# Fitting a nanobody to a DUF1834 family protein

A surface that mixes acidic groups, exposed backbone and nonpolar side chains poses a chemical problem: a binder must cover the greasy parts while replacing the hydrogen bonds that the polar parts made with water. The site studied here, on a DUF1834 family protein from Bacteroidota, spread such a mixture across helices, strands and loops. All structures and binding effects described below were computed, and none was measured.

Target sequence: MINEILMSIKDKLNEVSALKYIDENWGQLDLYGNDIPVQWPCALVTLLGGQFSDIGKDYRAAPENRQEAILSFEITIAQLKLTNSSNRAPISQQQKAFEVWNIVQEVHQKLHGWRPSKTTGKLIRSELSSTRRDDGVQEIKISYTIGLHNC

Starting nanobody (VHH): QVQLVESGGGLVQPGGSLRLSCVASGFTYSFGTYDAMGWFRQAPGKEREGLSRIALGWSGSTSYSDSVKGRFTISRDNAKNTVYLQMNSLKPEDTAVYYCARYDYDVLTRKLYVYWGQGTQVTVSS

Predicted starting complex, target first:
């Protein structure tokens, strides 16, 4: 269930052609310098958590005790500024064609109101924040919620 | 607690191959924790160099430094809590102590914790 939602989100983000690297967030961006294993701009997918409530039994399911859930996901969009380092120059120059706000808008158009699966609710954007790092990385974090029924 | 144990190092001729293993134990799982593992090496008098990383979660994505791309392959066996580094076409320049690393990213605190193994020696003769 959750793995399928994560993979579906990753596949949907592949439709945003400006993104050059899309993966689960295992802390890649906290590895500074030449050791950051991404291509720019990138999107990282994080499951922030969930809240669950019991809704009774379904004898056709395992486990038979069923739940409702609200899950929270975070999409981190990150880009490296053109002028500040020995990063791969062709990638940095391609960044000029795609403002970070254009990328954020395209991600919103793809994800907001979209169902990752026939059995899930829609992703709904709940928060957006931006951080400018001293190493030249700009991070934009977009939070989404999604409802699950009978899971 | 958290332990990483490397094995498979040794002496090998130029052009040869070795397979390193790293077994991880003592980890506690919680919501919002994402994990990866990787391989580093350090030759005498040099800084520790990152070689390869693999995500342990749903993607299984891999990355490689330019110095080993095409020659080294990282893989995982999550059921055994083990990652491997297959090293082919070994050169004298690959002589180093090889370290396994584990990355635990805590999304609640936004902190990356890195744990290191004790290392295993790889020596490529001549």
């Amino acid at each position: 269930m959750i793995n399928e939602i994560l993979m579906s989100i990753k596949d949907k983000l592949n439709e945003v052609s400006a993104l050059k690297y899309i993966d689960e967030n295992w802390g890649q961006l906290d590895l500074y310098g030449n050791d950051i294993p991404v291509q720019w701009p990138c999107a990282l997918v994080t499951l922030l958590g969930g809240q669950f409530s019991d809704i009774g039994k379904d004898y056709r399911a395992a486990p038979e005790n069923r739940q409702e859930a609200i899950l929270s996901f975070e999409i981190t969009i990150a880009q490296l500024k053109l002028t500040n380092s020995s990063n791969r120059a062709p990638i940095s120059q391609q960044q000029k064609a795609f403002e970070v706000w254009n990328i954020v808008q395209e991600v919103h158009q793809k994800l907001h109101g979209w169902r990752p699966s026939k059995t899930t609710g829609k992703l709904i954007r709940s928060e957006l924040s931006s951080t400018r790092r001293d190493d030249g990385v700009q991070e934009i974090k977009i939070s989404y919620t999604i409802g699950l029924h009978n899971c | 607690q958290v332990q990483l144990v490397e094995s498979g190092g040794g002496l090998v001729q130029p052009g040869g191959s070795l397979r390193l293993s790293c077994v991880a134990s003592g980890f506690t799982y919680s919501f919002g924790t994402y994990d990866a593992m990787g391989w580093f090496r350090q030759a005498p008098g040099k800084e520790r160099e990152g070689l390869s990383r693999i995500a342990l979660g749903w993607s299984g994505s891999t990355s490689y430094s330019d110095s080993v791309k095409g020659r080294f392959t990282i893989s995982r066996d999550n059921a055994k809590n083990t990652v491997y580094l297959q090293m082919n076409s070994l050169k004298p320049e690959d002589t180093a102590v090889y370290y396994c690393a584990r990355y635990d990213y805590d999304v609640l605190t936004r902190k990356l914790y890195v744990y290191w193994g004790q290392g295993t020696q790889v020596t490529v003769s001549s």

Residues are numbered sequentially along each chain, without an antibody numbering scheme. At the start, the binder's CDR1 lay near target W26, T46 and L47, CDR2 reached D23, E24 and a neighbouring helix, and CDR3 covered much of the stretch from N25 to L31. Each round made one or more swaps in the working design, the best variant so far, and was judged against it.

## CDR3 and CDR2 at the target's loop and helices

Round 1 made the swap K111F, and computed binding went down sharply. Binder K111 had only grazed target D30, yet the variant could not be placed reliably on the target. So marginal a contact did not explain so large a loss.

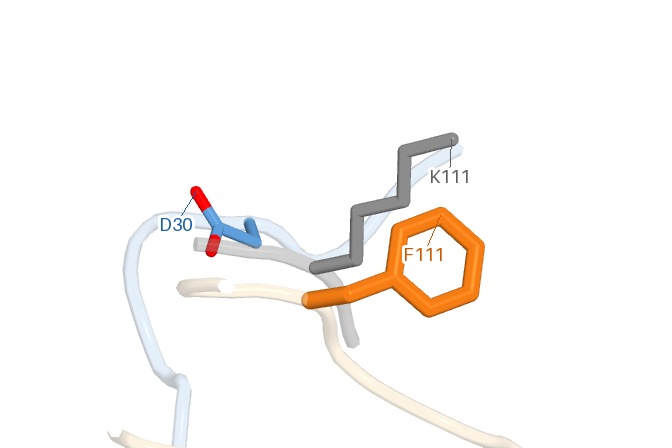
K111F beside target D30, with the old side chain in gray, the new one in orange and target residues in blue. Throughout, dashed lines are the polar contacts of just the one model drawn; the text counts only contacts that most of the models share.

Round 2 tried W58M/Y105N, which was predicted to be very harmful. Binder W58 had rested against target L6, M7, K10, E24 and V45, with a backbone hydrogen bond to E24, while binder Y105 had covered target N25, W26 and G27. No dependable binding mode remained. The loss of broad aromatic surfaces was a plausible cause, although the two swaps could not be separated.

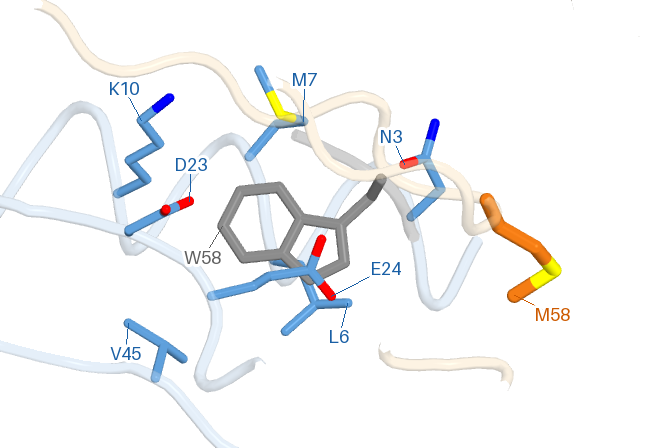
W58M with target N3, L6, M7, K10, D23, E24 and V45.

## CDR1 and CDR2 along the target's strands

In round 3, G32F/S59T was expected to enhance affinity and became the working design. Binder G32 had scarcely reached target L47, whereas phenylalanine packed against it. Binder T59 kept the serine's hydrogen bonds to target D23 and E24, added another to E24 and leaned on K10. Threonine retains a hydroxyl while adding a methyl group, which may have suited carboxylates lying beside a lysine's hydrocarbon stem. Either swap, or both, could have supplied the gain.

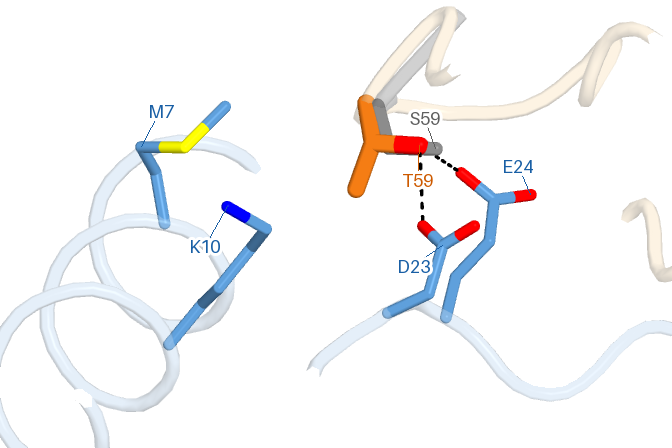
S59T with target M7, K10, D23 and E24.

Round 4 introduced Y34N; computed binding went up, and the swap was carried forward. The tyrosine had lain against target T46 and hydrogen-bonded to the backbone of L47. The asparagine bonded instead to the backbone of target N25. A short amide apparently fitted this space better than a bulky phenol, even at the cost of some packing.

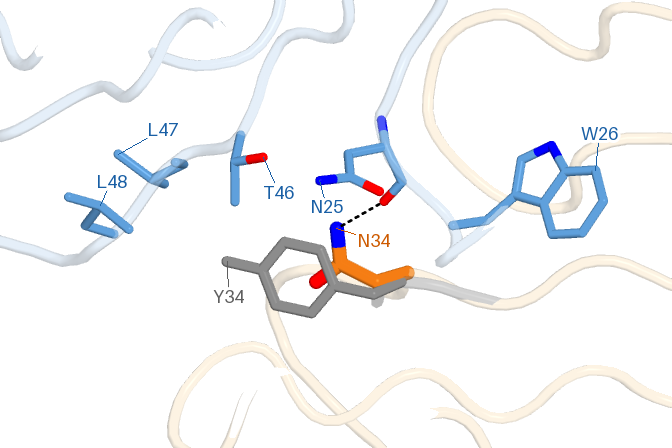
Y34N with target N25, W26, T46, L47 and L48.

## The aromatic residues of CDR2 and CDR3

Round 5 tested W58F/Y103A, a pair expected to reduce affinity greatly. Binder F58 held none of the tryptophan's contacts consistently. Binder A103 still touched target W26 but no longer reached L31, as the tyrosine had. Both swaps shrank a side chain, and lost packing at either site could have accounted for the result.

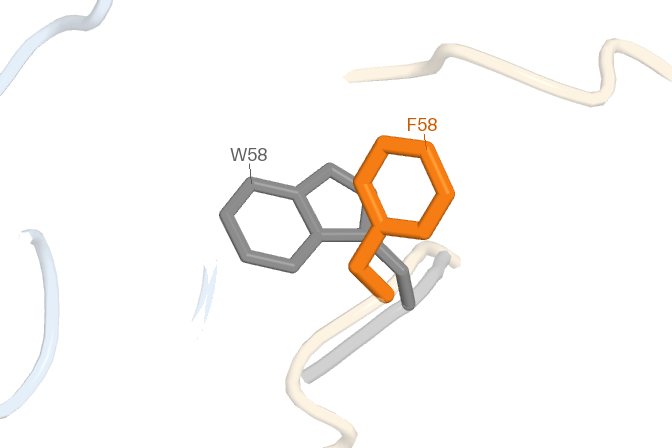
W58F, with the old binder laid onto the new pose and no target residue near enough to be drawn.

With W58N/Y105F in round 6, computed binding fell steeply. The complex became too uncertain to tell what survived of binder W58's contacts around target M7 and E24, or of binder Y105's around target W26. Replacing an indole with a small amide was the more drastic chemistry, but a cost from removing the tyrosine hydroxyl could not be excluded.

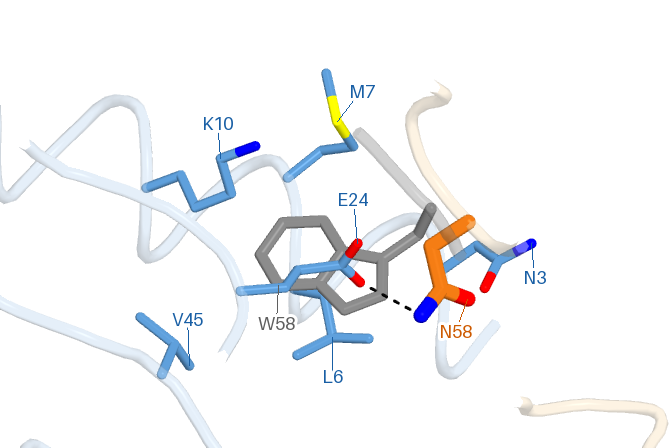
W58N with target N3, L6, M7, K10, E24 and V45.

Round 7 made Y103R alone, and it was predicted to be severely harmful. The tyrosine had packed against target W26 and L31; with arginine, the binder found no convincing placement. These nonpolar partners probably favored a ring over a flexible, charged chain, despite the acidic residues elsewhere on the site.

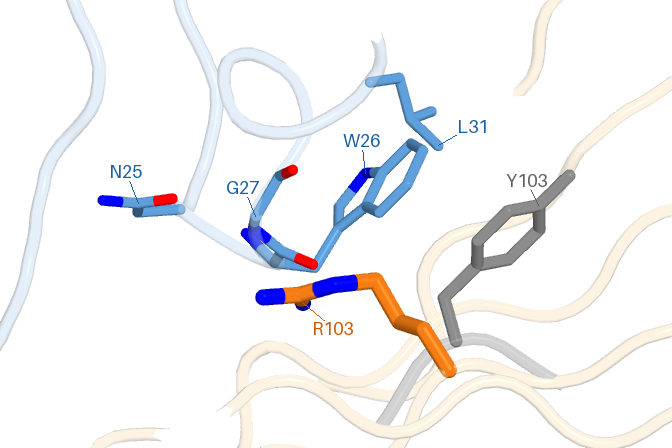
Y103R, laid onto the earlier design's pose, with target N25, W26, G27 and L31.

## CDR1 and the margins of the site

The swap in round 8, D35Y, was predicted to be helpful and joined the working design. Binder D35 had only brushed target W26, and the tyrosine likewise only brushed W26 and E24. The clearer changes lay elsewhere. Binder N34 gained packing against target W26, and the framework engaged a target loop: binder F40 met target D35, and binder G50 formed a backbone-to-backbone hydrogen bond with target N34. Meanwhile, binder F32 left target L47. The benefit therefore seemed indirect, perhaps arising from a shift in how the nanobody sat, or from removing a negative charge near an acidic surface.

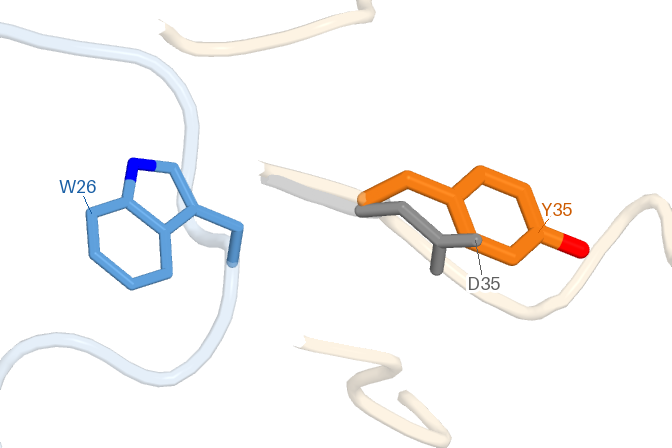
Binder D35Y beside target W26.

Round 9 combined F31I/S61H and left computed binding essentially unchanged, so neither swap was kept. Binder position 31 had no lasting contact with either side chain. At position 61, histidine exchanged the serine's hydrogen bond to target D23 for packing against Y21 and D23, possibly an even trade.

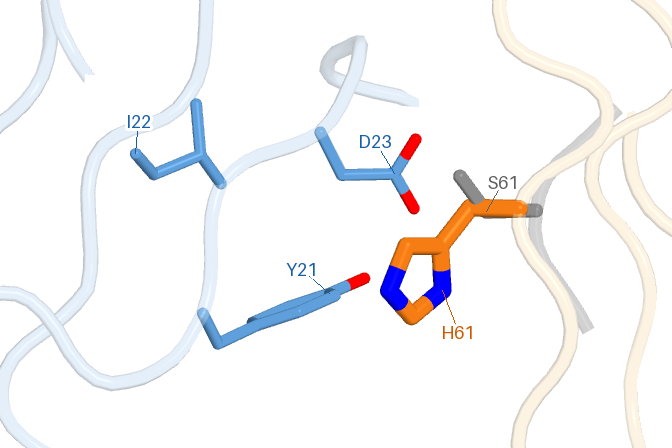
S61H with target Y21, I22 and D23.

## Around target W26 and the adjacent strands

Y105V, in round 10, was expected to reduce affinity substantially. Binder Y105 had spanned target N25, W26 and G27, and the valine variant gave no trustworthy complex. This single swap showed that position 105 mattered to the prediction independently of position 58. A flat ring can lie across the backbone exposed at a glycine, which a short, branched side chain probably could not do.

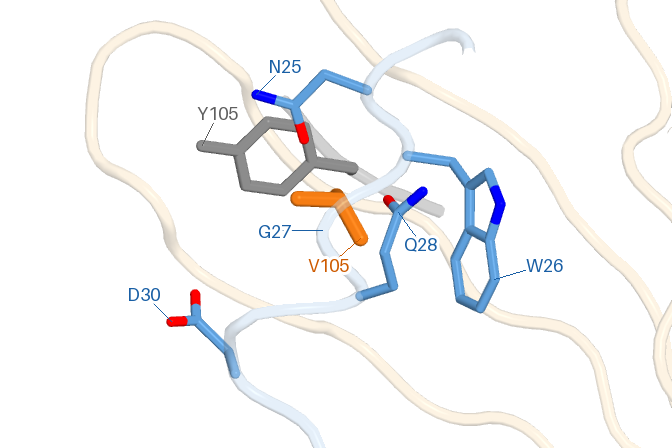
Y105V, laid onto the earlier design's pose, with target N25, W26, G27, Q28 and D30.

Round 11 tried F32V, which was predicted to be harmless but brought no gain and was not retained. Binder F32 by then rested on target G49, whereas valine made no persistent contact. That packing thus appeared dispensable in this working design.

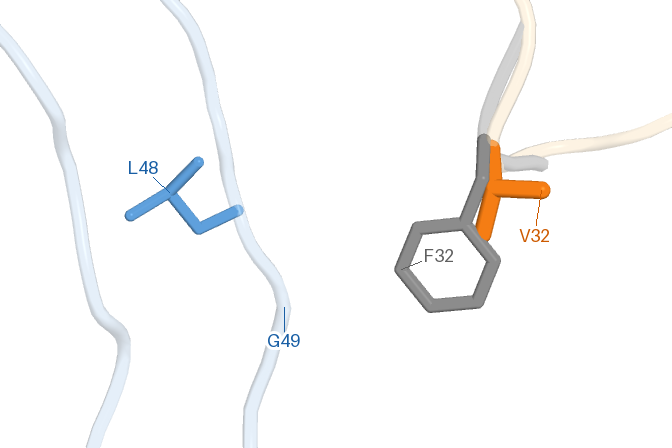
F32V with target L48 and G49.

After A55V in round 12, computed binding stayed about level, and the alanine remained. Binder A55 had touched target E24; valine touched W26 instead. Binder W58 gained a hydrogen bond to target E24, while binder G57 and T59 lost their backbone bonds to it. The extra bulk seemed to rearrange CDR2's contacts, with gains and losses roughly cancelling.

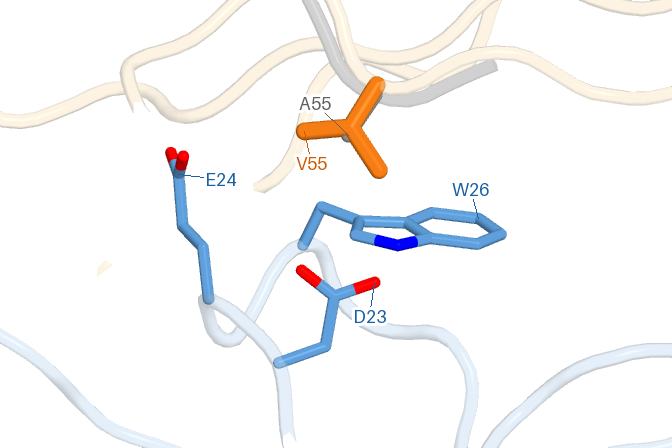
A55V with target D23, E24 and W26.

Round 13 paired F31W/N34Q, and computed binding went down. Binder position 31 still made no steady contact. Binder Q34 packed against target N25 and W26 but lacked the asparagine's hydrogen bond to the N25 backbone. The framework contacts gained in round 8 disappeared, and binder R53 traded target L31 for P37 and the backbone of D35. Glutamine's extra methylene may have misplaced the amide, although F31W could also have contributed.

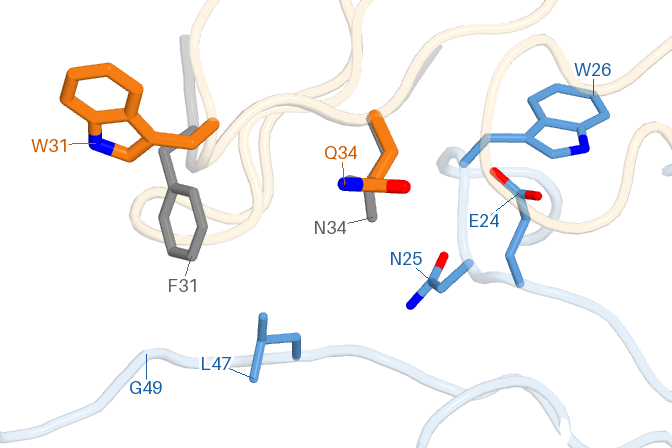
N34Q and F31W with target E24, N25, W26, L47 and G49.

## The helix and strand faces

In round 14, T59Y/R110Y was predicted to be strongly harmful. Binder Y59 reached target L6 and M7 and bonded to the L6 backbone, but it gave up the threonine's side-chain hydrogen bonds to D23 and E24. Binder Y110 replaced a salt bridge to target E74 with a hydrogen bond, also ending the arginine's packing against the like-charged target K141. The framework contacts from round 8 were lost too. Added packing apparently could not compensate for poorer pairing with the carboxylates, though neither swap could be blamed alone.

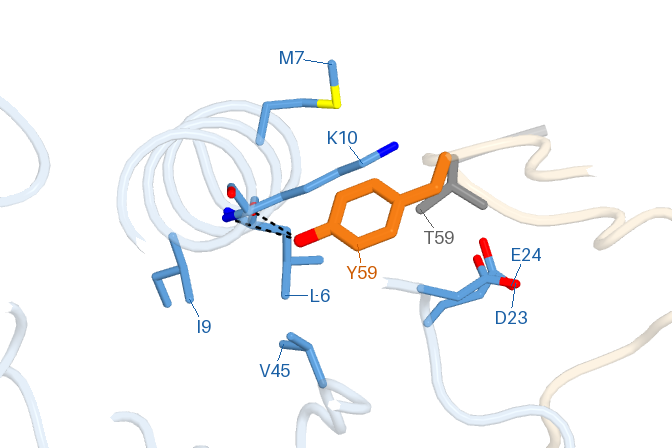
T59Y with target L6, M7, I9, K10, D23, E24 and V45.

Round 15 made F32M, with no appreciable change in expected affinity, and the working design stood. Methionine lay against target L48, whereas phenylalanine had lain against G49. Together with the valine result, this suggested a position tolerant of differently shaped nonpolar side chains.

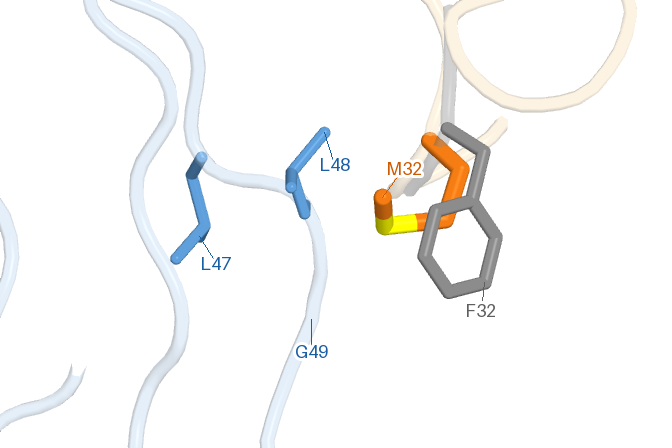
F32M with target L47, L48 and G49.

W58H, the swap in round 16, was expected to reduce affinity. Histidine touched only target N3, abandoning the tryptophan's contacts with L6, M7, K10, E24 and V45. Binder S61 gained a hydrogen bond to target K10, but binder R53 shifted as in round 13 and the same framework contacts vanished. The smaller, more polar ring presumably could not fill the space that the indole had occupied.

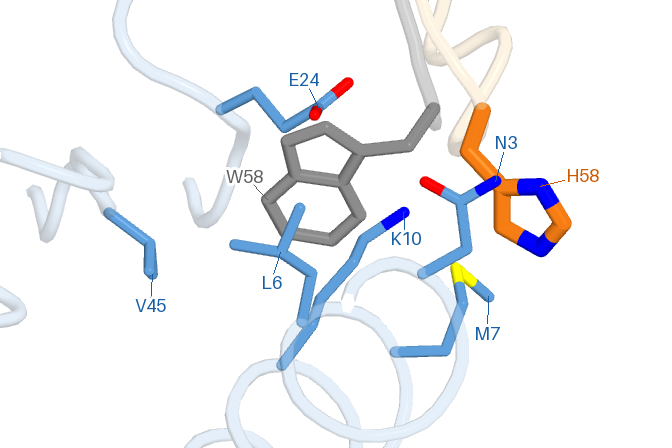
W58H with target N3, L6, M7, K10, E24 and V45.

## The interface as a whole

The best design overall was the one formed in round 8. It carried G32F/Y34N/D35Y/S59T, and its computed binding was far better than that of the start, with a confidently predicted interface.

Final sequence: QVQLVESGGGLVQPGGSLRLSCVASGFTYSFFTNYAMGWFRQAPGKEREGLSRIALGWTGSTSYSDSVKGRFTISRDNAKNTVYLQMNSLKPEDTAVYYCARYDYDVLTRKLYVYWGQGTQVTVSS

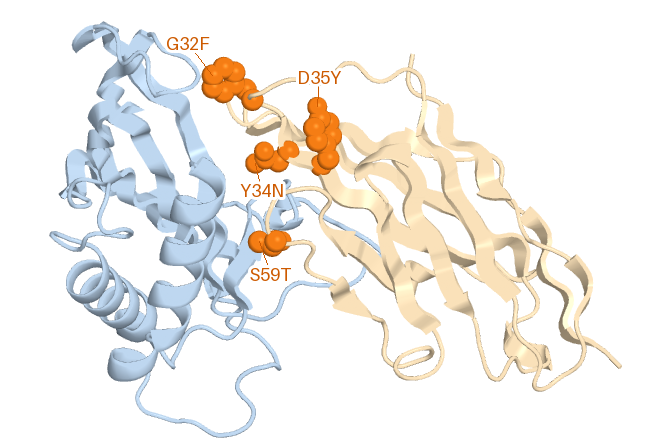
The whole final complex, with the target in pale blue, the binder in pale orange and side chains that differ from the start as orange spheres.

The predictions favored large aromatic side chains at three binder positions: W58 against the target's helix and V45, Y103 against target W26 and L31, and Y105 across target N25 to G27. Every variant that altered one of them fared worse, including a single swap at each.

Around these rings, they favored compact hydrogen-bonding residues, with binder N34 at the target N25 backbone and binder T59 at target D23 and E24. Binder R53 and R110 formed salt bridges with target D35 and E74, respectively, although neither was tested alone. Tyrosine was preferred to aspartate at binder position 35, and it came with framework contacts to the target's N34 and D35. Binder positions 31, 32, 55 and 61 accepted some variation without predicted benefit.

By these predictions, a designer should avoid shrinking the central rings or replacing them with charged chains, and should not put phenylalanine in place of binder K111. Longer side chains at binder positions 34 and 59 also warrant caution, since the favored designs kept short polar groups hydrogen-bonded to the target there.